Mutating an antibody Fv against a Planctomycetota glutaredoxin family protein

The target, a glutaredoxin family protein from Planctomycetota or possibly one domain of it, had the sequence MKIRIYSRQGCHLCEHAIDLVQSFRDDSEVVDVDSDPELIAQYGHRVPVIEIDGQSVLEGRIDESNVRRVLAEH

The starting Fv had the sequences VH: EVKLEESGGGLVQPGGSMKLSCVASGFTSDNYFMNWVRQSPEKGLEWVAEIIIGGIPPVTYYAESVKGRFTISSDKSKRSVYLQMNNLRAEDTGIYFCSLNINYDSYWGQGTLVTVSS VL: QAVVTQESALTTSPGETVTLTCRSSTGAVADGHFPNWVQEKPDHLFTGLIGGANIRNPGVPARFSGSLIGDKAALTITGAQTDDEAIYFCALYYNGVWVFGGGTKLTVL

Here is the predicted structure of the unmutated complex.
Amino acid sequence: MKIRIYSRQGCHLCEHAIDLVQSFRDDSEVVDVDSDPELIAQYGHRVPVIEIDGQSVLEGRIDESNVRRVLAEH
Amino acid sequence: EVKLEESGGGLVQPGGSMKLSCVASGFTSDNYFMNWVRQSPEKGLEWVAEIIIGGIPPVTYYAESVKGRFTISSDKSKRSVYLQMNNLRAEDTGIYFCSLNINYDSYWGQGTLVTVSS
Amino acid sequence: QAVVTQESALTTSPGETVTLTCRSSTGAVADGHFPNWVQEKPDHLFTGLIGGANIRNPGVPARFSGSLIGDKAALTITGAQTDDEAIYFCALYYNGVWVFGGGTKLTVL
């Protein structure tokens, strides 16, 4: 199971999502969308976006119950 | 409280130029999106341009109808966004709003009227 | 270029539930289109309501909710009020391009 978190610096929702996901899986990858114009076009408005195995599973306002659910489903 | 104020609109002849300004206040994020959107009776709401603040340089996007004529720019230290409009046409007439996106929230100004007429 | 389509007008009554829809010419509306709903009241007073399909802007009453229903984005007003009479626009994002719908005039009688 490969977990990615698309994020921007200074995004409070992103900081919360990163902390929450990493409390369950410390092997998650954080991707800074400002590093690539194609990433900012695709994800910039949507951050945070959590992908599991290449599929978007959660985005925006993310809470613990939703993270527990998506991790259990995979 | 987030507030936006547009300025710089007025009457201009076809082929002329005009620069609009938008000042945004009441937020602390260093990463945000600013947009110009115009409203006319003929076309309703029409997106004009976006500037994405956070990376260097800022990323910009334009509607096809304004590419090559309009330039969006920013002064992050003043929390300001500008729209330089060149070679204006009658169809550019409308009320121009700036809008600010921070995370999932959107905020709008009161608009500034641009009239392109001889 | 994508076209975003909304009902031109809807009529409801106080206390009723009404749903406004937002359709994309490119296919099903998804989270990646980042649907936004904006309310216009006289004179040209725009208020952001919903971002990213379902997230209410600060201060927006709970009777407003956003969702994806079938192939469309939707704005639902549960328990409409006379103050909700307005024009409602949706906008969809196509990787750097915003496209606005024509707006829905909601009448509350």
């Amino acid at each position: 199971m490969k977990i990615r978190i698309y994020s921007r610096q200074g995004c409070h929702l992103c900081e919360h999502a990163i902390d929450l996901v990493q409390s369950f899986r410390d092997d998650s990858e954080v991707v800074d969308v400002d590093s690539d114009p194609e990433l900012i076009a695709q994800y910039g408005h949507r951050v945070p976006v959590i992908e599991i195995d290449g599929q978007s599973v959660l985005e925006g306002r993310i809470d613990e119950s939703n993270v527990r659910r998506v991790l259990a489903e995979h | 409280e987030v507030k936006l104020e547009e300025s710089g609109g007025g009457l201009v002849q076809p082929g002329g130029s005009m620069k609009l300004s938008c000042v945004a206040s009441g937020f602390t994020s260093d990463n945000y999106f600013m947009n110009w959107v115009r409203q006319s009776p003929e076309k309703g709401l029409e997106w004009v341009a976006e500037i994405i603040i956070g990376g260097i340089p800022p990323v910009t996007y334009y509607a096809e109808s304004v590419k090559g004529r309009f330039t969006i720019s920013s002064d992050k230290s003043k929390r300001s966004v500008y729209l330089q409009m060149n070679n204006l046409r009658a169809e550019d007439t409308g009320i121009y709003f700036c809008s600010l996106n921070i995370n999932y929230d959107s905020y709008w100004g009161q608009g500034t009227l641009v009239t392109v007429s001889s | 270029q994508a076209v975003v389509t909304q009902e031109s007008a809807l009529t409801t009554s106080p206390g009723e539930t009404v749903t406004l829809t937002c359709r994309s010419s490119t296919g099903a509306v998804a989270d990646g289109h980042f649907p936004n709903w904006v309310q216009e009241k006289p004179d040209h007073l725009f208020t952001g309501l919903i971002g990213g399909a379902n997230i209410r802007n600060p201060g927006v009453p709970a009777r407003f909710s956003g969702s994806l229903i079938g192939d469309k984005a939707a704005l639902t007003i549960t328990g409409a009020q006379t103050d909700d009479e307005a024009i409602y626009f949706c906008a969809l994002y196509y990787n750097g391009v915003w496209v606005f719908g024509g707006g829905t005039k909601l009448t509350v009688l």

Binder residues carry the prefix H: (heavy chain) or L: (light chain) and are numbered sequentially along each chain; target residues have no prefix. Nothing here was made or assayed, and all structures and outcomes were computed.

The site spanned the target's R8–C11 loop, helical residues including L13, I40, H45 and R46, and a patch around E59 and G60. H45 accepted or donated a hydrogen bond with H:E50 and was surrounded by H:F33, H:N101, L:F34, L:Y93 and L:W98. H:Y104 lay against L13, R46 and G60, while H:N31 and H:I53 met R8. Each round was compared with the baseline, the best design up to that point.

In round 1, L:G96->P ranked far lower. The CDR-L3 glycine had only grazed A41, yet the variant had no reliable pose. Proline restricts the backbone and may have denied the loop a conformation open to glycine.

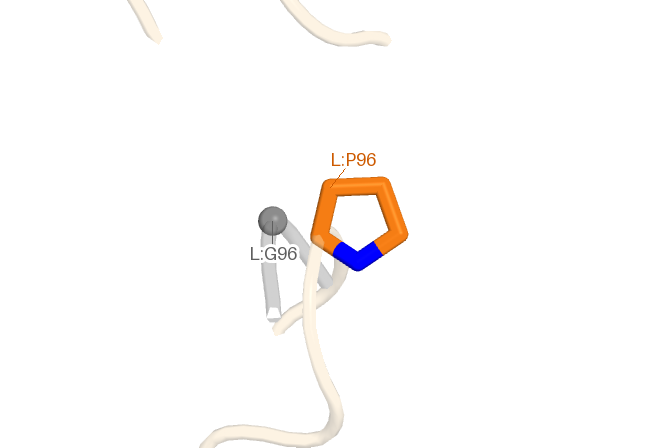
L:G96->P overlaid on the earlier pose, with no target residue near enough to draw; close-ups show old side chains in gray, new ones in orange and target residues in blue. Only one of the repeated predictions is pictured each time, with dashes for its possible hydrogen bonds; the text follows the consensus of the predictions, so the two can differ.

Round 2, H:N31->Y + L:G32->D, was predicted to strengthen binding and became the baseline. In CDR-H1, tyrosine gave up the asparagine's hydrogen bond to the Q9 backbone but packed against both R8 and Q9, and H:F33 also reached R8. In CDR-L1, aspartate rested against R46, which glycine had hardly reached. A broad ring and an acid beside an arginine were both plausible gains, but their effects could not be separated.

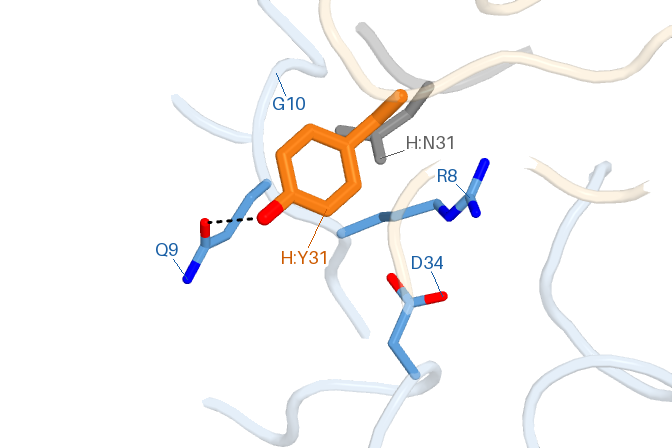
H:N31->Y with target residues R8, Q9, G10 and D34.

L:F34->L, in round 3, greatly underperformed in silico. The CDR-L1 phenylalanine had lain against H45 and R46, and with leucine the complex could not be placed with confidence. A flat aromatic face may suit these planar side chains better than a branched aliphatic one.

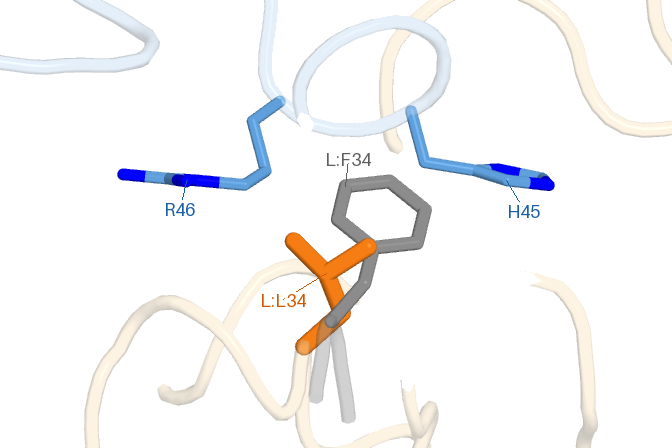
L:F34->L with target residues H45 and R46.

Round 4 introduced H:N103->Y, which ranked much worse. The CDR-H3 asparagine had skimmed G10, C11, H12 and L13, and no dependable pose emerged for tyrosine. Its light contact may have concealed a need for a compact, polar residue.

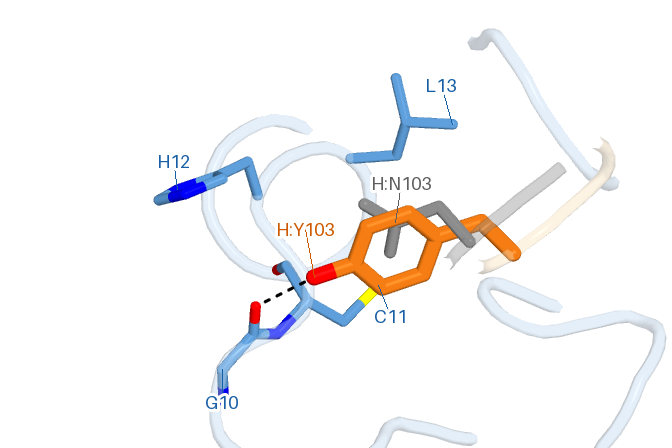
H:N103->Y with target residues G10, C11, H12 and L13.

In round 5, H:N103->L + L:D32->G was expected to reduce affinity sharply. It replaced the polar amide near C11 with a hydrophobic group and removed the acid beside R46. The pose was again uncertain, and either mutation could have been responsible.

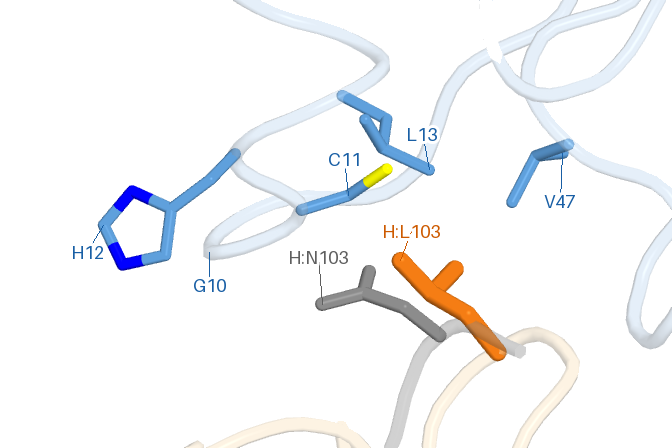
H:N103->L with target residues G10, C11, H12, L13 and V47.

Round 6, L:D32->E + L:N95->R + L:W98->H, ranked higher, and all three mutations were carried forward. Where the CDR-L3 asparagine had brushed A41 and Q42, the longer arginine formed a salt bridge with E38 and packed on Q42. Histidine kept the tryptophan's contact with H45, and L:Y93 gained a hydrogen bond to the A41 backbone. Against this, glutamate touched R46 only lightly and H:N101 lost its packing on H45. The new polar contacts offered a likely explanation, though no mutation was isolated.

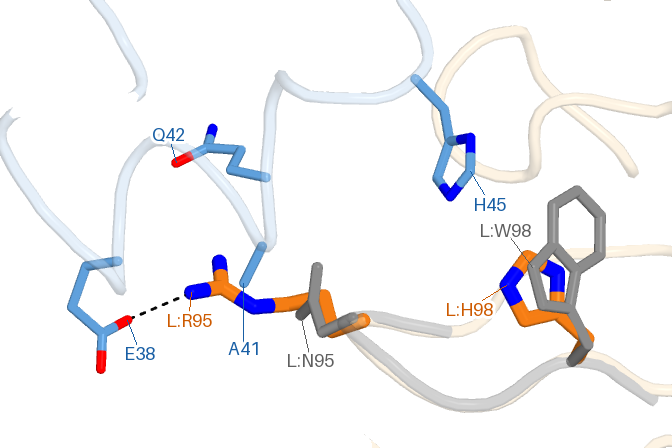
L:N95->R + L:W98->H with target residues E38, A41, Q42 and H45.

H:I52->L + L:E32->D ranked far lower in round 7. Leucine packed on I40 as the CDR-H2 isoleucine had, and aspartate restored packing on R46, but the backbone of H:I53 lost its hydrogen bond to R8. Since aspartate had served in an earlier baseline, suspicion fell on leucine, whose different branching may have shifted the loop.

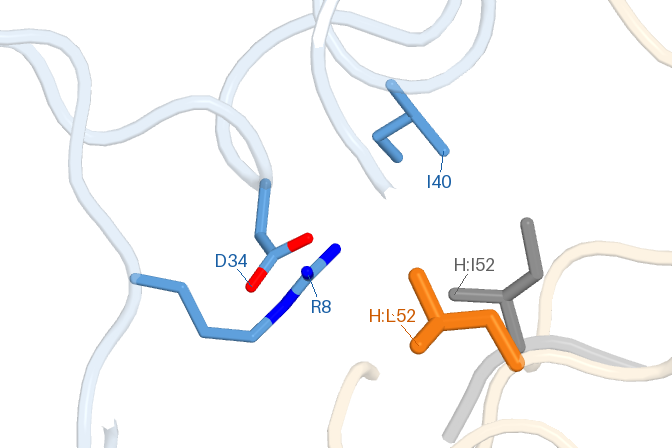
H:I52->L with target residues R8, D34 and I40.

Round 8, H:Y31->F + L:F34->V, was predicted to weaken binding. In the baseline, H:Y31 packed on R8, Q9 and D34 and hydrogen-bonded to Q9; phenylalanine, lacking the hydroxyl, kept only the packing on Q9. Valine still met H45 and R46, so a ring at L:34 was not essential for a pose, and the contacts did not explain why leucine had fared worse. A new bond from H:Y104 to the V47 backbone and packing of L:E32 on R46 did not compensate.

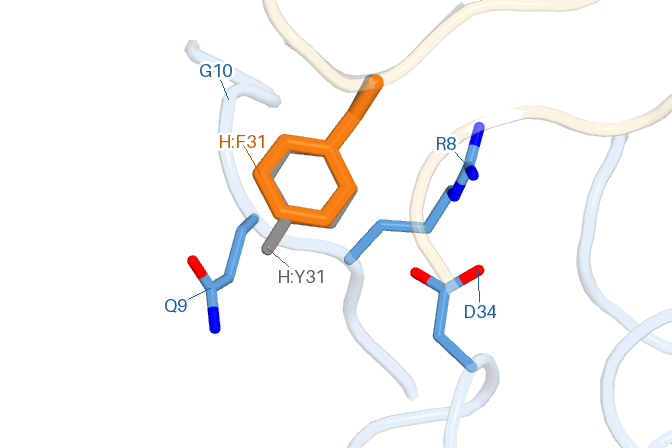
H:Y31->F with target residues R8, Q9, G10 and D34.

In round 9, H:Y104->W + L:Y93->F ranked much worse. Tryptophan retained the CDR-H3 tyrosine's packing and added V47, but its hydrogen bond went to the backbone of V47 instead of R46. Phenylalanine in CDR-L3 stayed on H45 while losing both packing and hydrogen bonding with A41. Although H:N103 engaged H12 and L:E32 packed on R46, these additions apparently could not replace the bonds of the tyrosine hydroxyls.

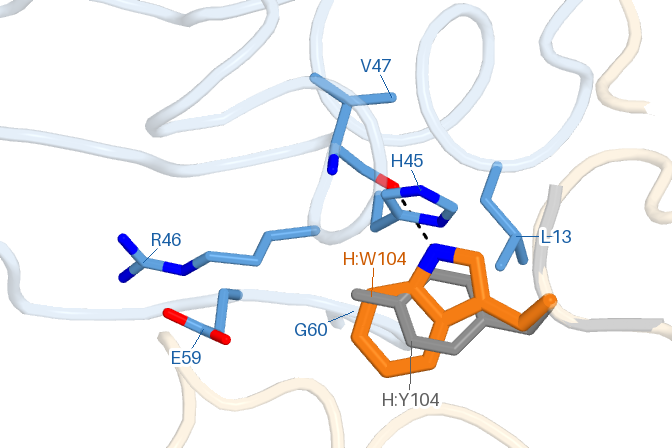
H:Y104->W with target residues L13, H45, R46, V47, E59 and G60.

Round 10, H:Y31->L + H:E50->N, underperformed by a wide margin in silico. It removed the ring that met R8, Q9 and D34 together with the CDR-H2 carboxylate bonded to H45. No credible pose remained, and the two losses could not be weighed separately.

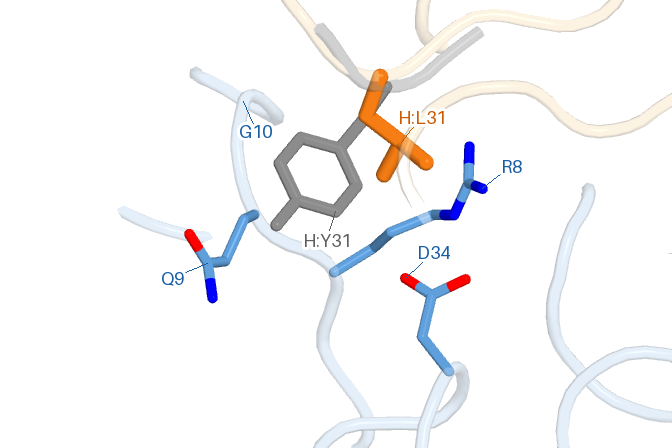
H:Y31->L overlaid on the earlier pose, with target residues R8, Q9, G10 and D34.

For round 11, H:I52->L + L:R95->G, a large reduction in affinity was expected. Glycine gave up the E38 salt bridge and the packing on Q42, leaving a faint contact with A41. Leucine again sat on I40, and again the bond from H:I53 to R8 disappeared. That recurrence with a different accompanying mutation suggested that leucine disturbed the neighboring backbone.

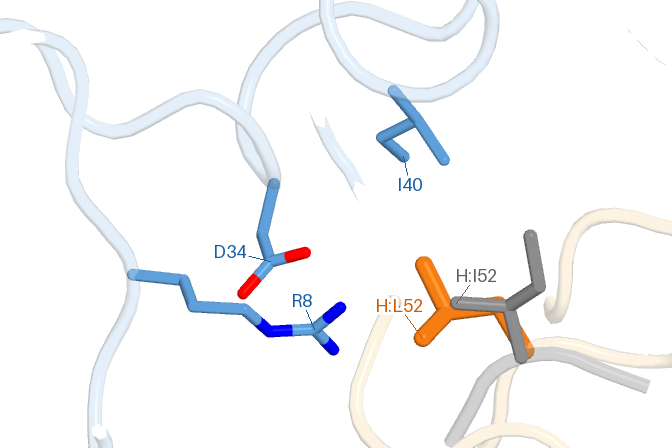
H:I52->L with target residues R8, D34 and I40.

H:N103->Y + L:H98->G ranked far lower in round 12. The asparagine had by then packed on C11 and the histidine on H45, and the variant could not be positioned reliably. Tyrosine alone had done the same in round 4, so little could be concluded about glycine.

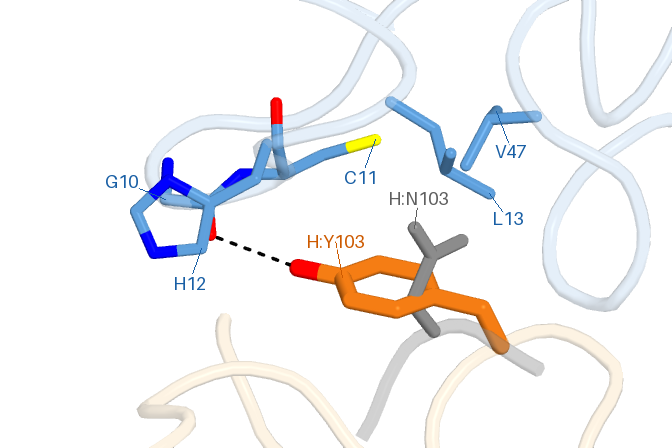
H:N103->Y with target residues G10, C11, H12, L13 and V47.

Round 13, H:Y31->F + H:F33->L + H:I53->F, was predicted to weaken binding greatly. H:F31 packed on Q9 and G10 but lost R8, D34 and the hydrogen bond to Q9. H:L33 kept H45 but no longer covered G44, and H:F53 merely grazed R8, without the backbone bond. The weakened hold on R8 from both heavy-chain loops was a plausible cause.

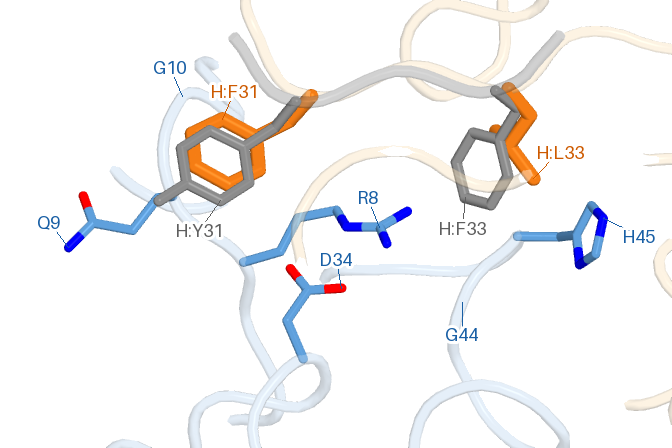
H:Y31->F + H:F33->L with target residues R8, Q9, G10, D34, G44 and H45.

In round 14, H:I52->S outperformed the baseline in silico and replaced it. Serine exchanged the isoleucine's packing on I40 for a hydrogen bond to R8, while H:I53 kept its own. H:F33 now packed on I40, and H:V59 reached P37. The small polar residue thus appeared to secure R8 while letting its neighbors cover the hydrophobic surface, where the bulkier leucine had accompanied the loss of a bond.

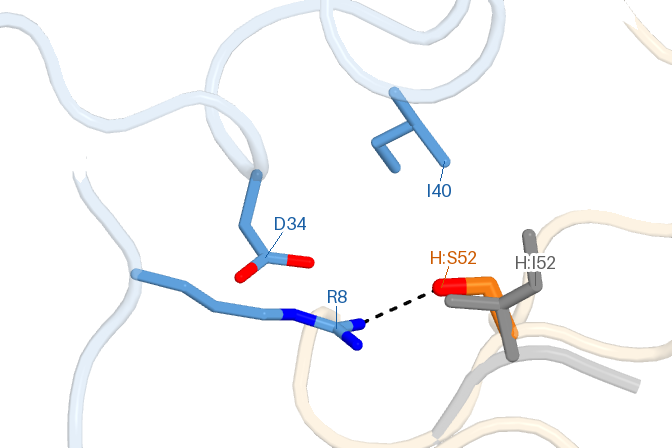
H:I52->S with target residues R8, D34 and I40.

Round 15, H:Y31->W + L:Y93->M + L:R95->V, ranked lower. Tryptophan kept R8 but traded Q9 and D34 for G10, C11 and V47, bonding to the G10 backbone. Methionine packed on H45 and R46 but lost the bond to A41. Valine touched A41 in place of the arginine's packing and hydrogen bond with Q42, and H:N101 returned to H45. The added packing seemed not to repay the lost polar contacts.

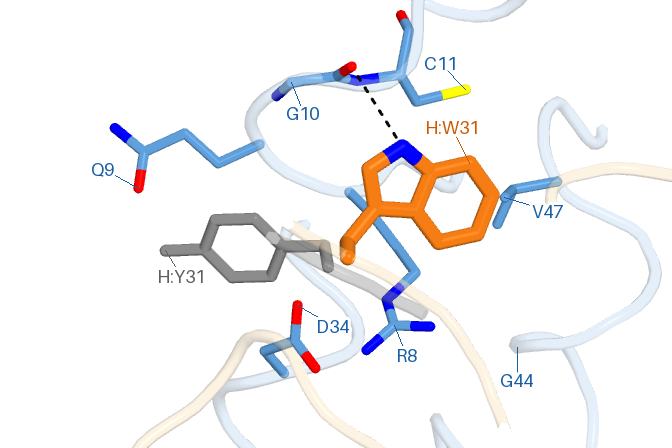
H:Y31->W with target residues R8, Q9, G10, C11, D34, G44 and V47.

The best design was that of round 14, which differed from the start by H:N31->Y + H:I52->S + L:G32->E + L:N95->R + L:W98->H. It ranked far higher than the starting Fv and had a confidently modelled interface. Its sequences were VH: EVKLEESGGGLVQPGGSMKLSCVASGFTSDYYFMNWVRQSPEKGLEWVAEISIGGIPPVTYYAESVKGRFTISSDKSKRSVYLQMNNLRAEDTGIYFCSLNINYDSYWGQGTLVTVSS VL: QAVVTQESALTTSPGETVTLTCRSSTGAVADEHFPNWVQEKPDHLFTGLIGGANIRNPGVPARFSGSLIGDKAALTITGAQTDDEAIYFCALYYRGVHVFGGGTKLTVL

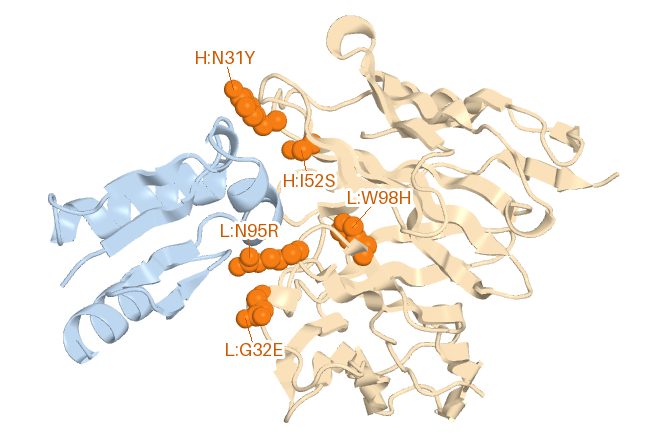
The final complex, with the target in pale blue, the binder in pale orange and the side chains that differ from the start as orange spheres.

Against this target, the predictions favored aromatic packing combined with well-placed hydrogen bonds. R8 and Q9 were best served by tyrosine at H:31, a small polar residue at H:52 and an undisturbed H:I53 backbone. H45 sat among the rings of H:F33, L:F34, L:Y93 and L:H98, with the acid H:E50 as a hydrogen-bonding partner. Tyrosines at H:104 and L:93 anchored the backbone at R46 and G60 and at A41, respectively, and a long basic residue at L:95 reached E38 or Q42, depending on the model. H:V59, H:Y61 and L:I55 supplied peripheral packing, while L:D31 remained near the like-charged E59, a pairing never varied.

The predictions disfavored proline at L:96, tyrosine at H:103 and leucine at L:34, each tested alone. With less certainty, since these mutations came in combinations, they also argued against leucine at H:52 or H:103, against replacing the interface tyrosines, and against removing the charged side chains at H:50 and L:95.